# Mutating a nanobody against a TNT domain

The binder, a nanobody, covers a patch of helices, strands and loops on a TNT domain-containing protein from Streptomycetaceae. This surface mixes aromatic and aliphatic side chains with exposed backbone and a few charges.

Target: MAETVAGRAARTLRSGQLVDLFGSGRGNFLAPAGTPYAKRAIPPSNLEAHDAAYPVSYHLHRVITPFTVEAGPIRPWFGQPGLGLQYMTSTRIPDLVASKLLQTLN

Starting nanobody: QVQLQESGGGLVQAGGSLRLSCAASGSDISDYMMGWYRQAPGKQREFVAISDTTRTFYAGSVKGRFTISRDNAKNTVYLQMNSLEPEDTAVYYCNVVSSSALYWGQGTQVTVSA

Here is the predicted structure of the unmutated complex.
Amino acid sequence: MAETVAGRAARTLRSGQLVDLFGSGRGNFLAPAGTPYAKRAIPPSNLEAHDAAYPVSYHLHRVITPFTVEAGPIRPWFGQPGLGLQYMTSTRIPDLVASKLLQTLN
Amino acid sequence: QVQLQESGGGLVQAGGSLRLSCAASGSDISDYMMGWYRQAPGKQREFVAISDTTRTFYAGSVKGRFTISRDNAKNTVYLQMNSLEPEDTAVYYCNVVSSSALYWGQGTQVTVSA
Repeated sequence: MAETVAGRAARTLRSGQLVDLFGSGRGNFLAPAGTPYAKRAIPPSNLEAHDAAYPVSYHLHRVITPFTVEAGPIRPWFGQPGLGLQYMTSTRIPDLVASKLLQTLN
Repeated sequence: QVQLQESGGGLVQAGGSLRLSCAASGSDISDYMMGWYRQAPGKQREFVAISDTTRTFYAGSVKGRFTISRDNAKNTVYLQMNSLEPEDTAVYYCNVVSSSALYWGQGTQVTVSA
């Protein structure tokens, strides 16, 4: 279908925009804050911590300085509908926080 | 604008239970992601539980003991806390989150005595 070939597109995240993720917080994927869990299509096994220093949790951020991400829909996966918007960043989330592009809110 | 009010905190002995409520006004919260957080004296605020419309997620330290739930008709989210330990002593806050808005309640004190 046409939506299955919709590619990722560059999008600029705006100052003040809220984004979140479930995981260790050390990856490079975000979503618009409050995206329902089912639309994220996260396998349950990915929510289990493998590193005690970086346990799986919920992470909430505010965009401080606008920056570009690749944005696209998440495919249905693992019995979940997916189709939420996913943002892929060019560097890891801790680097974005250290560079003051993101502010951690939780 | 959403206003949040927590209630149900108090003093309880270890092993006991409490049920916290977070009532929202000013807007319908059925489409928001709702969370519970806590802050003990001298510590940073920590994540406790998250609920969207269909799913829940818990911090490892409370999994199996705490349950988040919601009643959209009452515009309210709950935290059932069982098997309480002194380490659960904290001010508990709820929040609502969307891509453009974050609202916090004022908090309710939970004190668990040995």

The structures here are modeled, so every effect on binding is a prediction, not a measurement. Numbering is sequential along each chain, and all mutations are in the binder. Each variant is made from and compared with the template, the best design so far.

## 1. Ser99Arg/Ala101Ser

In CDR3, Ser99 forms backbone hydrogen bonds with target Leu18 and Ala33 and rests against Pro32, while Ala101 grazes target Leu18. What does added polarity do?

Result: The pair is predicted to weaken binding. No reliable pose emerges, leaving the cause open.

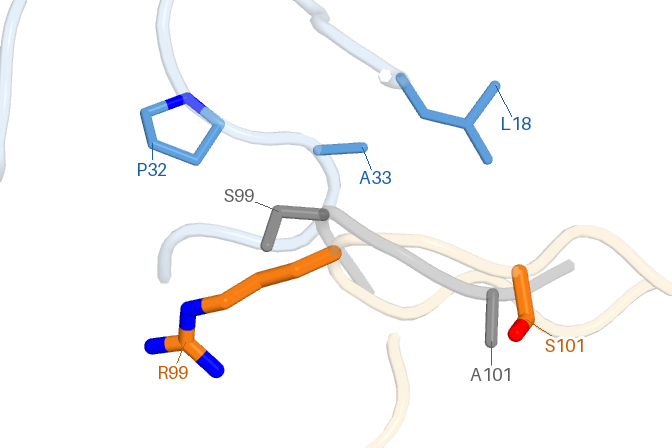
Ser99Arg/Ala101Ser near target Leu18, Pro32 and Ala33, with old side chains gray, new ones orange and target residues blue. Dashes in these pictures mark polar contacts in a single prediction; the description keeps to bonds found in a majority of the models.

## 2. Ser98Arg/Leu102Ile

Ser98 brushes target Leu18 and Ala33, and Leu102 lies against target Leu60 and Leu105. How do a charge and a shifted branch fare?

Result: The predicted effect is strongly negative. The binder's placement becomes uncertain; arginine may crowd the site, or isoleucine may fit the leucines poorly.

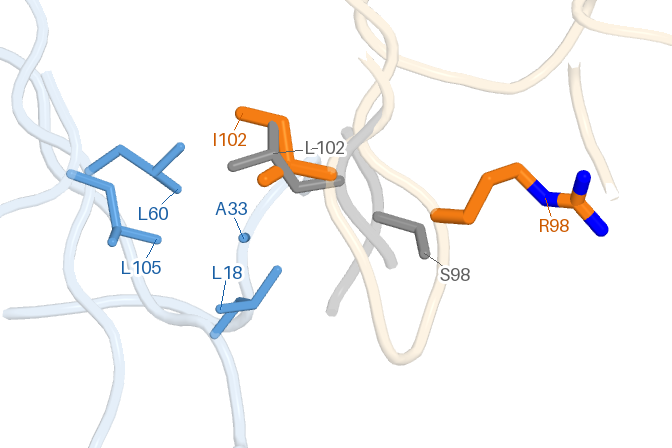
Ser98Arg/Leu102Ile, laid onto the template's pose, with target Leu18, Ala33, Leu60 and Leu105.

## 3. Arg55Trp/Ser99Phe

Arg55, in CDR2, leans on target Tyr37, and Ser99 bonds to the target backbone. What if both become aromatic?

Result: The change is predicted to be neutral. Trp55 adds target Phe22, while binder Asp52 loses target Pro36. Phe99 keeps serine's contacts, probably because the hydrogen bonds need only backbone.

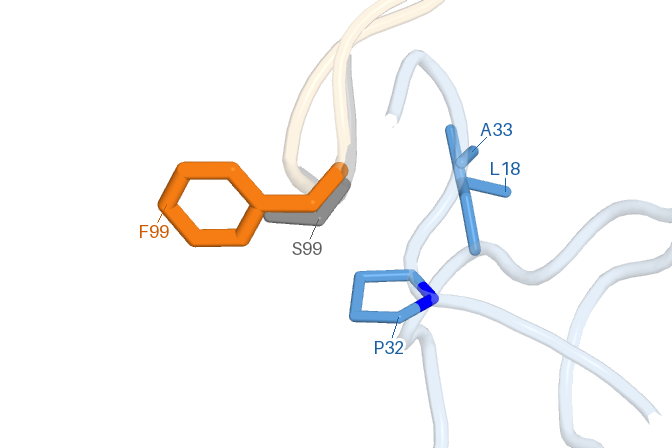
Ser99Phe beside target Leu18, Pro32 and Ala33.

## 4. Thr54Val/Phe57Met

Thr54 skims target Ala38, while Phe57 nestles against target Phe22, Leu47, Val56 and Ser57. How do valine and methionine compare?

Result: This variant is a poorer predicted binder. It has no dependable pose, so neither the lost hydroxyl nor the more flexible side chain can be singled out.

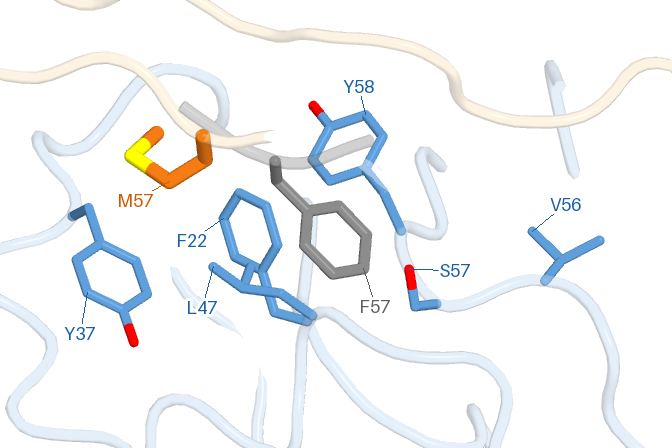
Phe57Met among target Phe22, Leu47, Val56 and Ser57.

## 5. Ser100Arg/Ala101Leu

Both original residues only graze target Leu18. Does extra size matter here?

Result: Predicted binding is essentially unchanged. Arg100 finds no lasting contact and Leu101 still only brushes the target, suggesting peripheral positions.

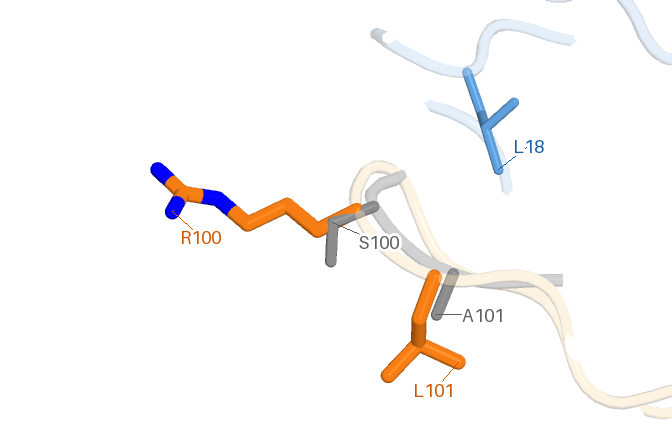
Ser100Arg/Ala101Leu near target Leu18.

## 6. Met33Phe/Arg55Gly

Met33, in CDR1, contacts target Gly34 and Tyr58, and Arg55 contacts target Tyr37. What follows from adding a ring and removing a side chain?

Result: The pair is predicted to strengthen binding and becomes the template. Phe33 adds target Phe22 and Arg40, plausibly filling this aromatic site better, while Gly55 hardly reaches target Tyr37. Binder Thr54 gains hydrogen bonds to the backbone of target Tyr37 and Ala38, and binder Tyr37 gains one to target Asn106, although Ser99 loses its bond to target Leu18.

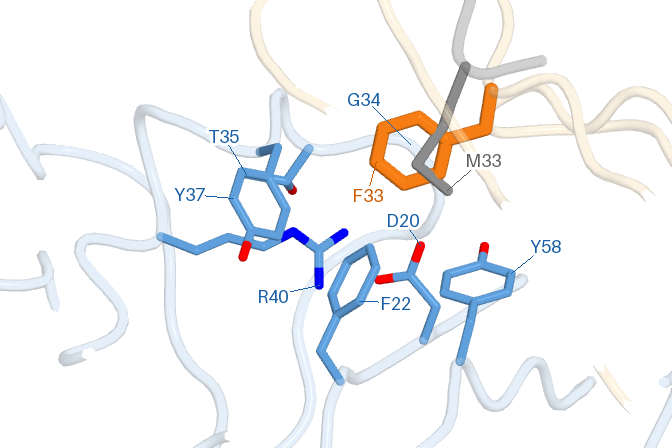
Met33Phe among target Phe22, Gly34, Arg40 and Tyr58.

## 7. Phe57Ser/Ser100Asn

Phe57 covers target Phe22, Leu47, Val56 and Ser57, while Ser100 skims target Leu18. How do these polar replacements fare?

Result: They are predicted to impair binding. The new serine hydrogen-bonds to target Ser57 and the Leu47 backbone but loses Val56, and Asn100 stays peripheral. Binder Phe33 trades target Arg40 and Tyr58 for Pro36 and Tyr37. The new bonds probably cannot repay the lost nonpolar surface.

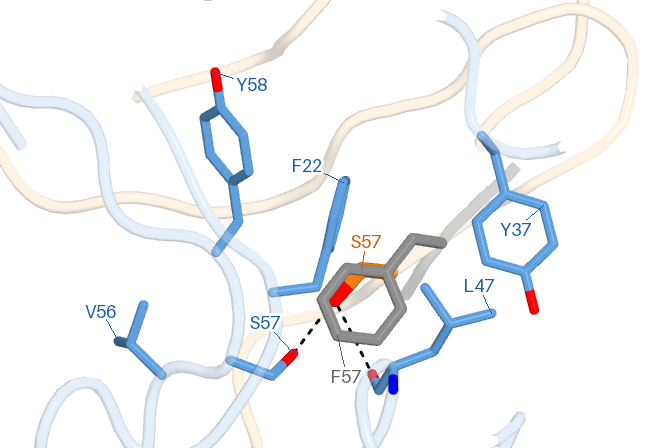
Phe57Ser with target Phe22, Leu47, Val56 and Ser57.

## 8. Phe33Gln/Gly55Arg/Ser100Thr

Phe33 meets target Phe22, Gly34, Arg40 and Tyr58; Gly55 and Ser100 brush target Tyr37 and Leu18, respectively. What happens with an amide at 33, arginine back at 55 and threonine at 100?

Result: The combination is predicted to be deleterious. Gln33 hydrogen-bonds to target Tyr58 but loses Phe22 and Arg40. Arg55 regains target Tyr37, and Thr100 remains marginal. Losing the ring is a likely cause, though not an isolated one.

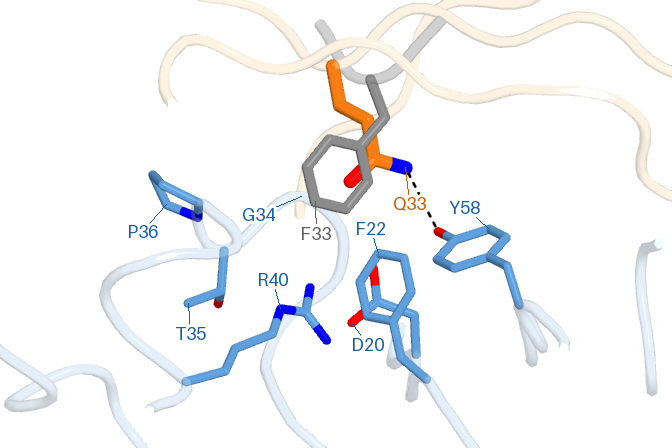
Phe33Gln with target Phe22, Gly34, Arg40 and Tyr58.

## 9. Gly55Tyr/Ser98Asn

Gly55 scarcely reaches target Tyr37, and Ser98 grazes target Leu18 and Ala33. What do larger side chains bring?

Result: The predicted effect is positive, and both mutations enter the template. Tyr55 rests against target Tyr37, while Asn98 also brushes target Gly34. Binder Phe33 gains target Thr35 and Pro36, and Ser99 recovers its bond to target Leu18. These gains may outweigh the loss of binder Thr54's hydrogen bonds.

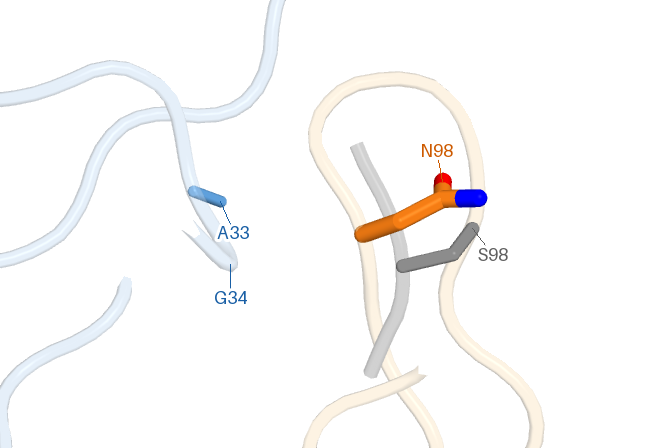
Ser98Asn beside target Ala33 and Gly34.

## 10. Tyr55Phe/Phe57Leu/Ser99Arg

Tyr55 contacts target Tyr37, Phe57 spans target Phe22, Leu47, Val56 and Ser57, and Ser99 bonds to target Leu18 and Ala33. What comes of dropping a hydroxyl, shrinking a side chain and adding a charge?

Result: This variant is a better predicted binder and takes over as template. Phe55 now covers target Phe22, Tyr37 and Leu47, while Leu57 keeps Val56 and Ser57. The smaller leucine may make room for the neighboring ring. Arg99 retains target Pro32 and the bond to Ala33, but not Leu18. Its presence suggests that arginine alone does not explain variant 1, though the template differs.

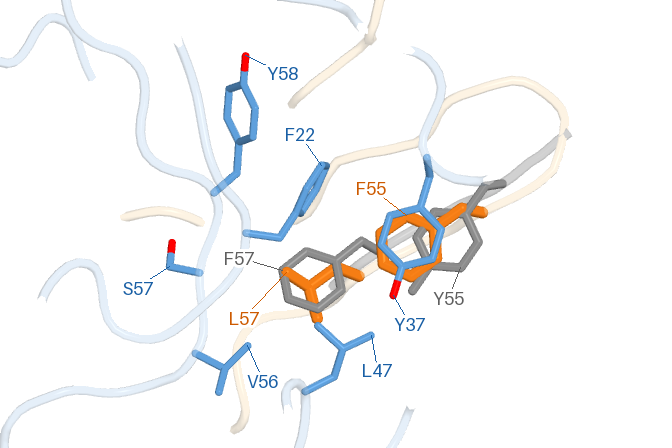
Tyr55Phe/Phe57Leu with target Phe22, Tyr37, Leu47, Val56 and Ser57.

## 11. Ile50Lys/Phe55Asp

Ile50 lies against target Tyr58, and Phe55 against target Phe22, Tyr37 and Leu47. How do charges behave here?

Result: They are predicted to weaken binding sharply. No trustworthy pose is found, perhaps because burying charges against nonpolar surfaces strips them of water.

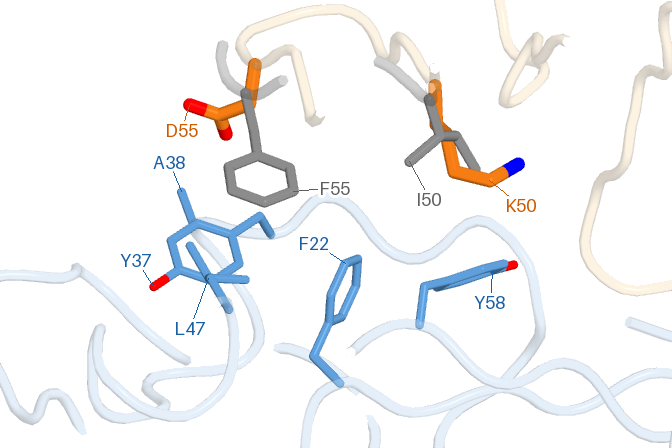
Ile50Lys/Phe55Asp with target Phe22, Tyr37, Leu47 and Tyr58.

## 12. Thr54Asn/Leu57Pro

Thr54 skims target Ala38, and Leu57 contacts target Val56 and Ser57. What do an amide and a rigid ring do?

Result: The pair is predicted to be highly deleterious. The pose is unresolved; proline, which restricts the backbone and cannot donate a hydrogen bond, may distort CDR2.

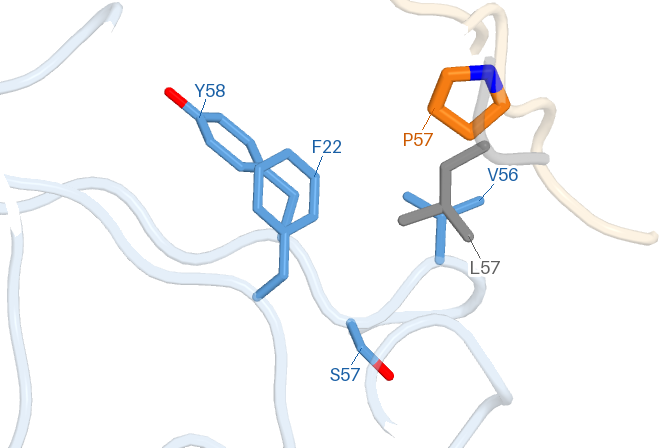
Leu57Pro near target Phe22, Val56, Ser57 and Tyr58.

## 13. Phe33Arg/Arg99Glu

Phe33 touches target Phe22, Gly34, Thr35, Pro36, Arg40 and Tyr58, while Arg99 meets target Pro32 and Ala33. What if one gains a charge and the other reverses its own?

Result: The variant is a far poorer predicted binder. Arg33 forms a salt bridge with target Asp20 and a hydrogen bond to the Thr35 backbone, but sits near the positive Arg40. Repulsion and charge burial may outweigh these bonds. Glu99 keeps arginine's contacts and regains the bond to target Leu18.

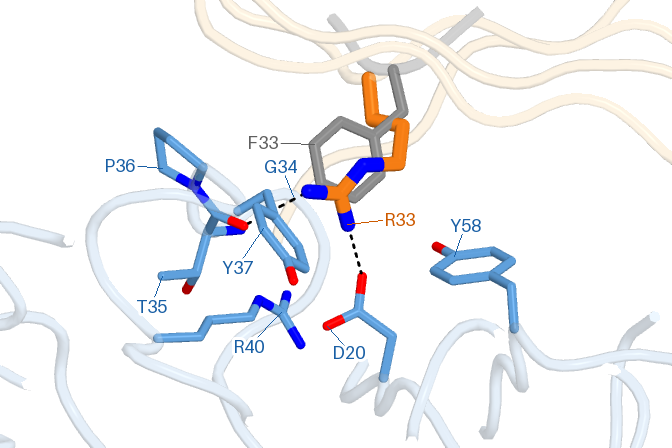
Phe33Arg among target Asp20, Thr35, Arg40 and Tyr58.

## 14. Val97Ala/Asn98Asp

Val97 rests on target Leu60, and Asn98 grazes target Leu18, Ala33 and Gly34. How does CDR3 respond to trimming one and making the other acidic?

Result: The predicted effect is markedly negative. Without a reliable pose, a gap beside target Leu60 and an unpartnered charge both remain possible causes.

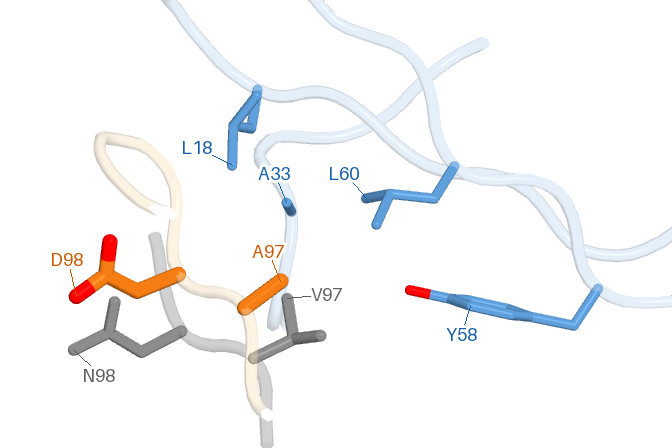
Val97Ala/Asn98Asp with target Leu18, Ala33, Tyr58 and Leu60.

## 15. Asp52Asn/Ala101Gly

Asp52 hydrogen-bonds to the backbone of target Tyr37, and Ala101 brushes target Leu18. Do these small changes matter?

Result: They are predicted to impair binding severely. The binder's position is uncertain; asparagine may accept the hydrogen bond less well, or glycine may loosen CDR3.

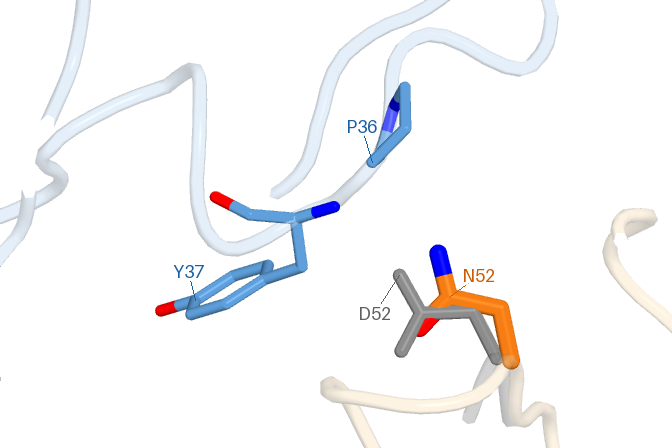
Asp52Asn, laid onto the template's pose, beside target Pro36 and Tyr37.

## 16. Asp52Gly/Asn98Arg

Asp52 bonds to target Tyr37, while Asn98 skims target Leu18, Ala33 and Gly34. What if the first shrinks and the second grows?

Result: This pair is predicted to weaken binding greatly and yields no convincing pose. Glycine cannot make aspartate's side-chain bond, but arginine at 98, also present in variant 2, could share the blame.

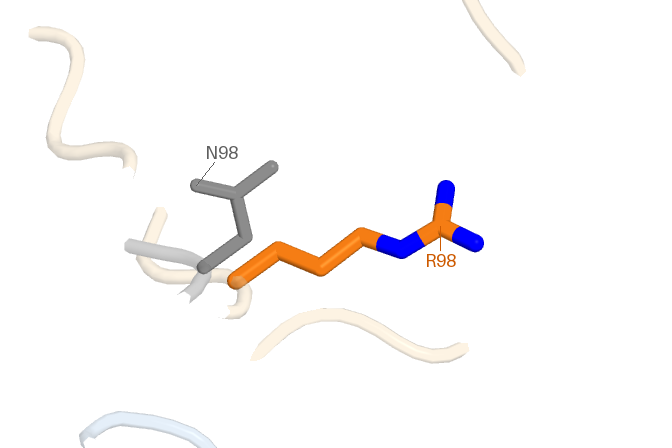
Asn98Arg, with no target residue close enough to be drawn.

## 17. Phe55Lys/Asn98Val

Phe55 covers target Phe22, Tyr37 and Leu47, and Asn98 lightly touches the target near Ala33. How do lysine and valine fare?

Result: A much poorer predicted binder emerges, with no settled pose. Position 55 held arginine earlier, but lysine may be a poor substitute for the ring now that Leu57 no longer covers target Phe22 and Leu47.

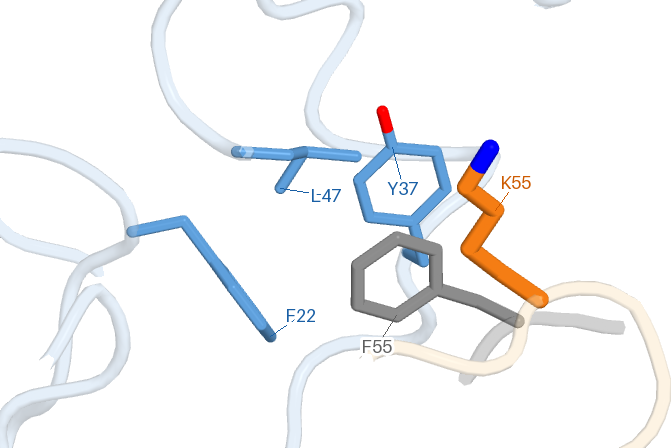
Phe55Lys with target Phe22, Tyr37 and Leu47.

## 18. Asp52Leu/Asn98Thr

Asp52 bonds to the backbone of target Tyr37, and Asn98 brushes target Leu18, Ala33 and Gly34. What do less polar replacements do?

Result: The predicted effect is negative. Leu52 loses the bond and only grazes target Gly34 and Pro36, while Thr98 brushes just Leu18. Binder Phe33 loses target Thr35, Pro36 and Arg40, suggesting that Asp52 helps seat this region.

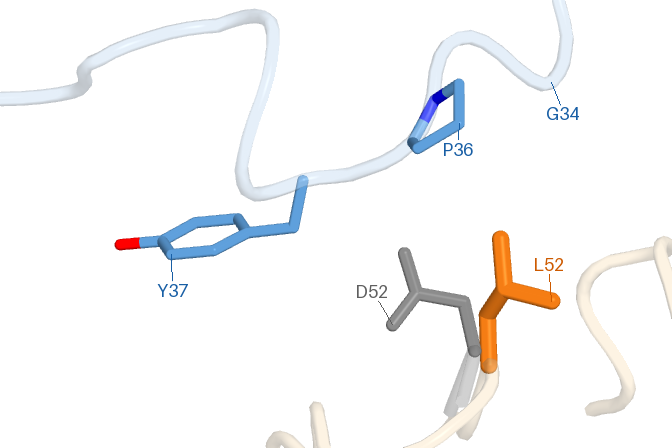
Asp52Leu near target Gly34, Pro36 and Tyr37.

## What this target wants

The best design is variant 10, a far better predicted binder than the start, with a confidently modeled interface. It carries Met33Phe/Arg55Phe/Phe57Leu/Ser98Asn/Ser99Arg.

Final nanobody: QVQLQESGGGLVQAGGSLRLSCAASGSDISDYFMGWYRQAPGKQREFVAISDTTFTLYAGSVKGRFTISRDNAKNTVYLQMNSLEPEDTAVYYCNVVNRSALYWGQGTQVTVSA

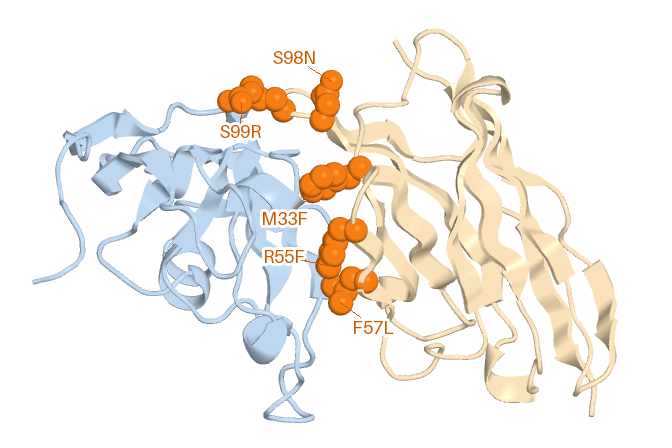
The final complex, with the target pale blue, the binder pale orange and side chains that differ from the start as orange spheres.

Because mutations came in groups, individual roles are inferred. The predictions favor phenylalanine at binder position 33, between target Phe22, Arg40 and Tyr58, and at 55, over target Phe22, Tyr37 and Leu47, with leucine alongside at 57. They also favor keeping Asp52 for its bond to the target backbone, and nonpolar Ile50, Val97 and Leu102 against target Tyr58, Leu60 and Leu105. In the framework, binder Tyr37 bonds to target Asn106 and binder Phe47 meets target Ser57.

Position 99 bonds through its backbone and appears to accept varied side chains, while 100 and 101 seem peripheral. At 98, the predictions favor serine or asparagine despite the light contact. They argue against charges at 33 and 50, aspartate or lysine at 55, proline at 57, and trading nonpolar coverage for an extra hydrogen bond or salt bridge.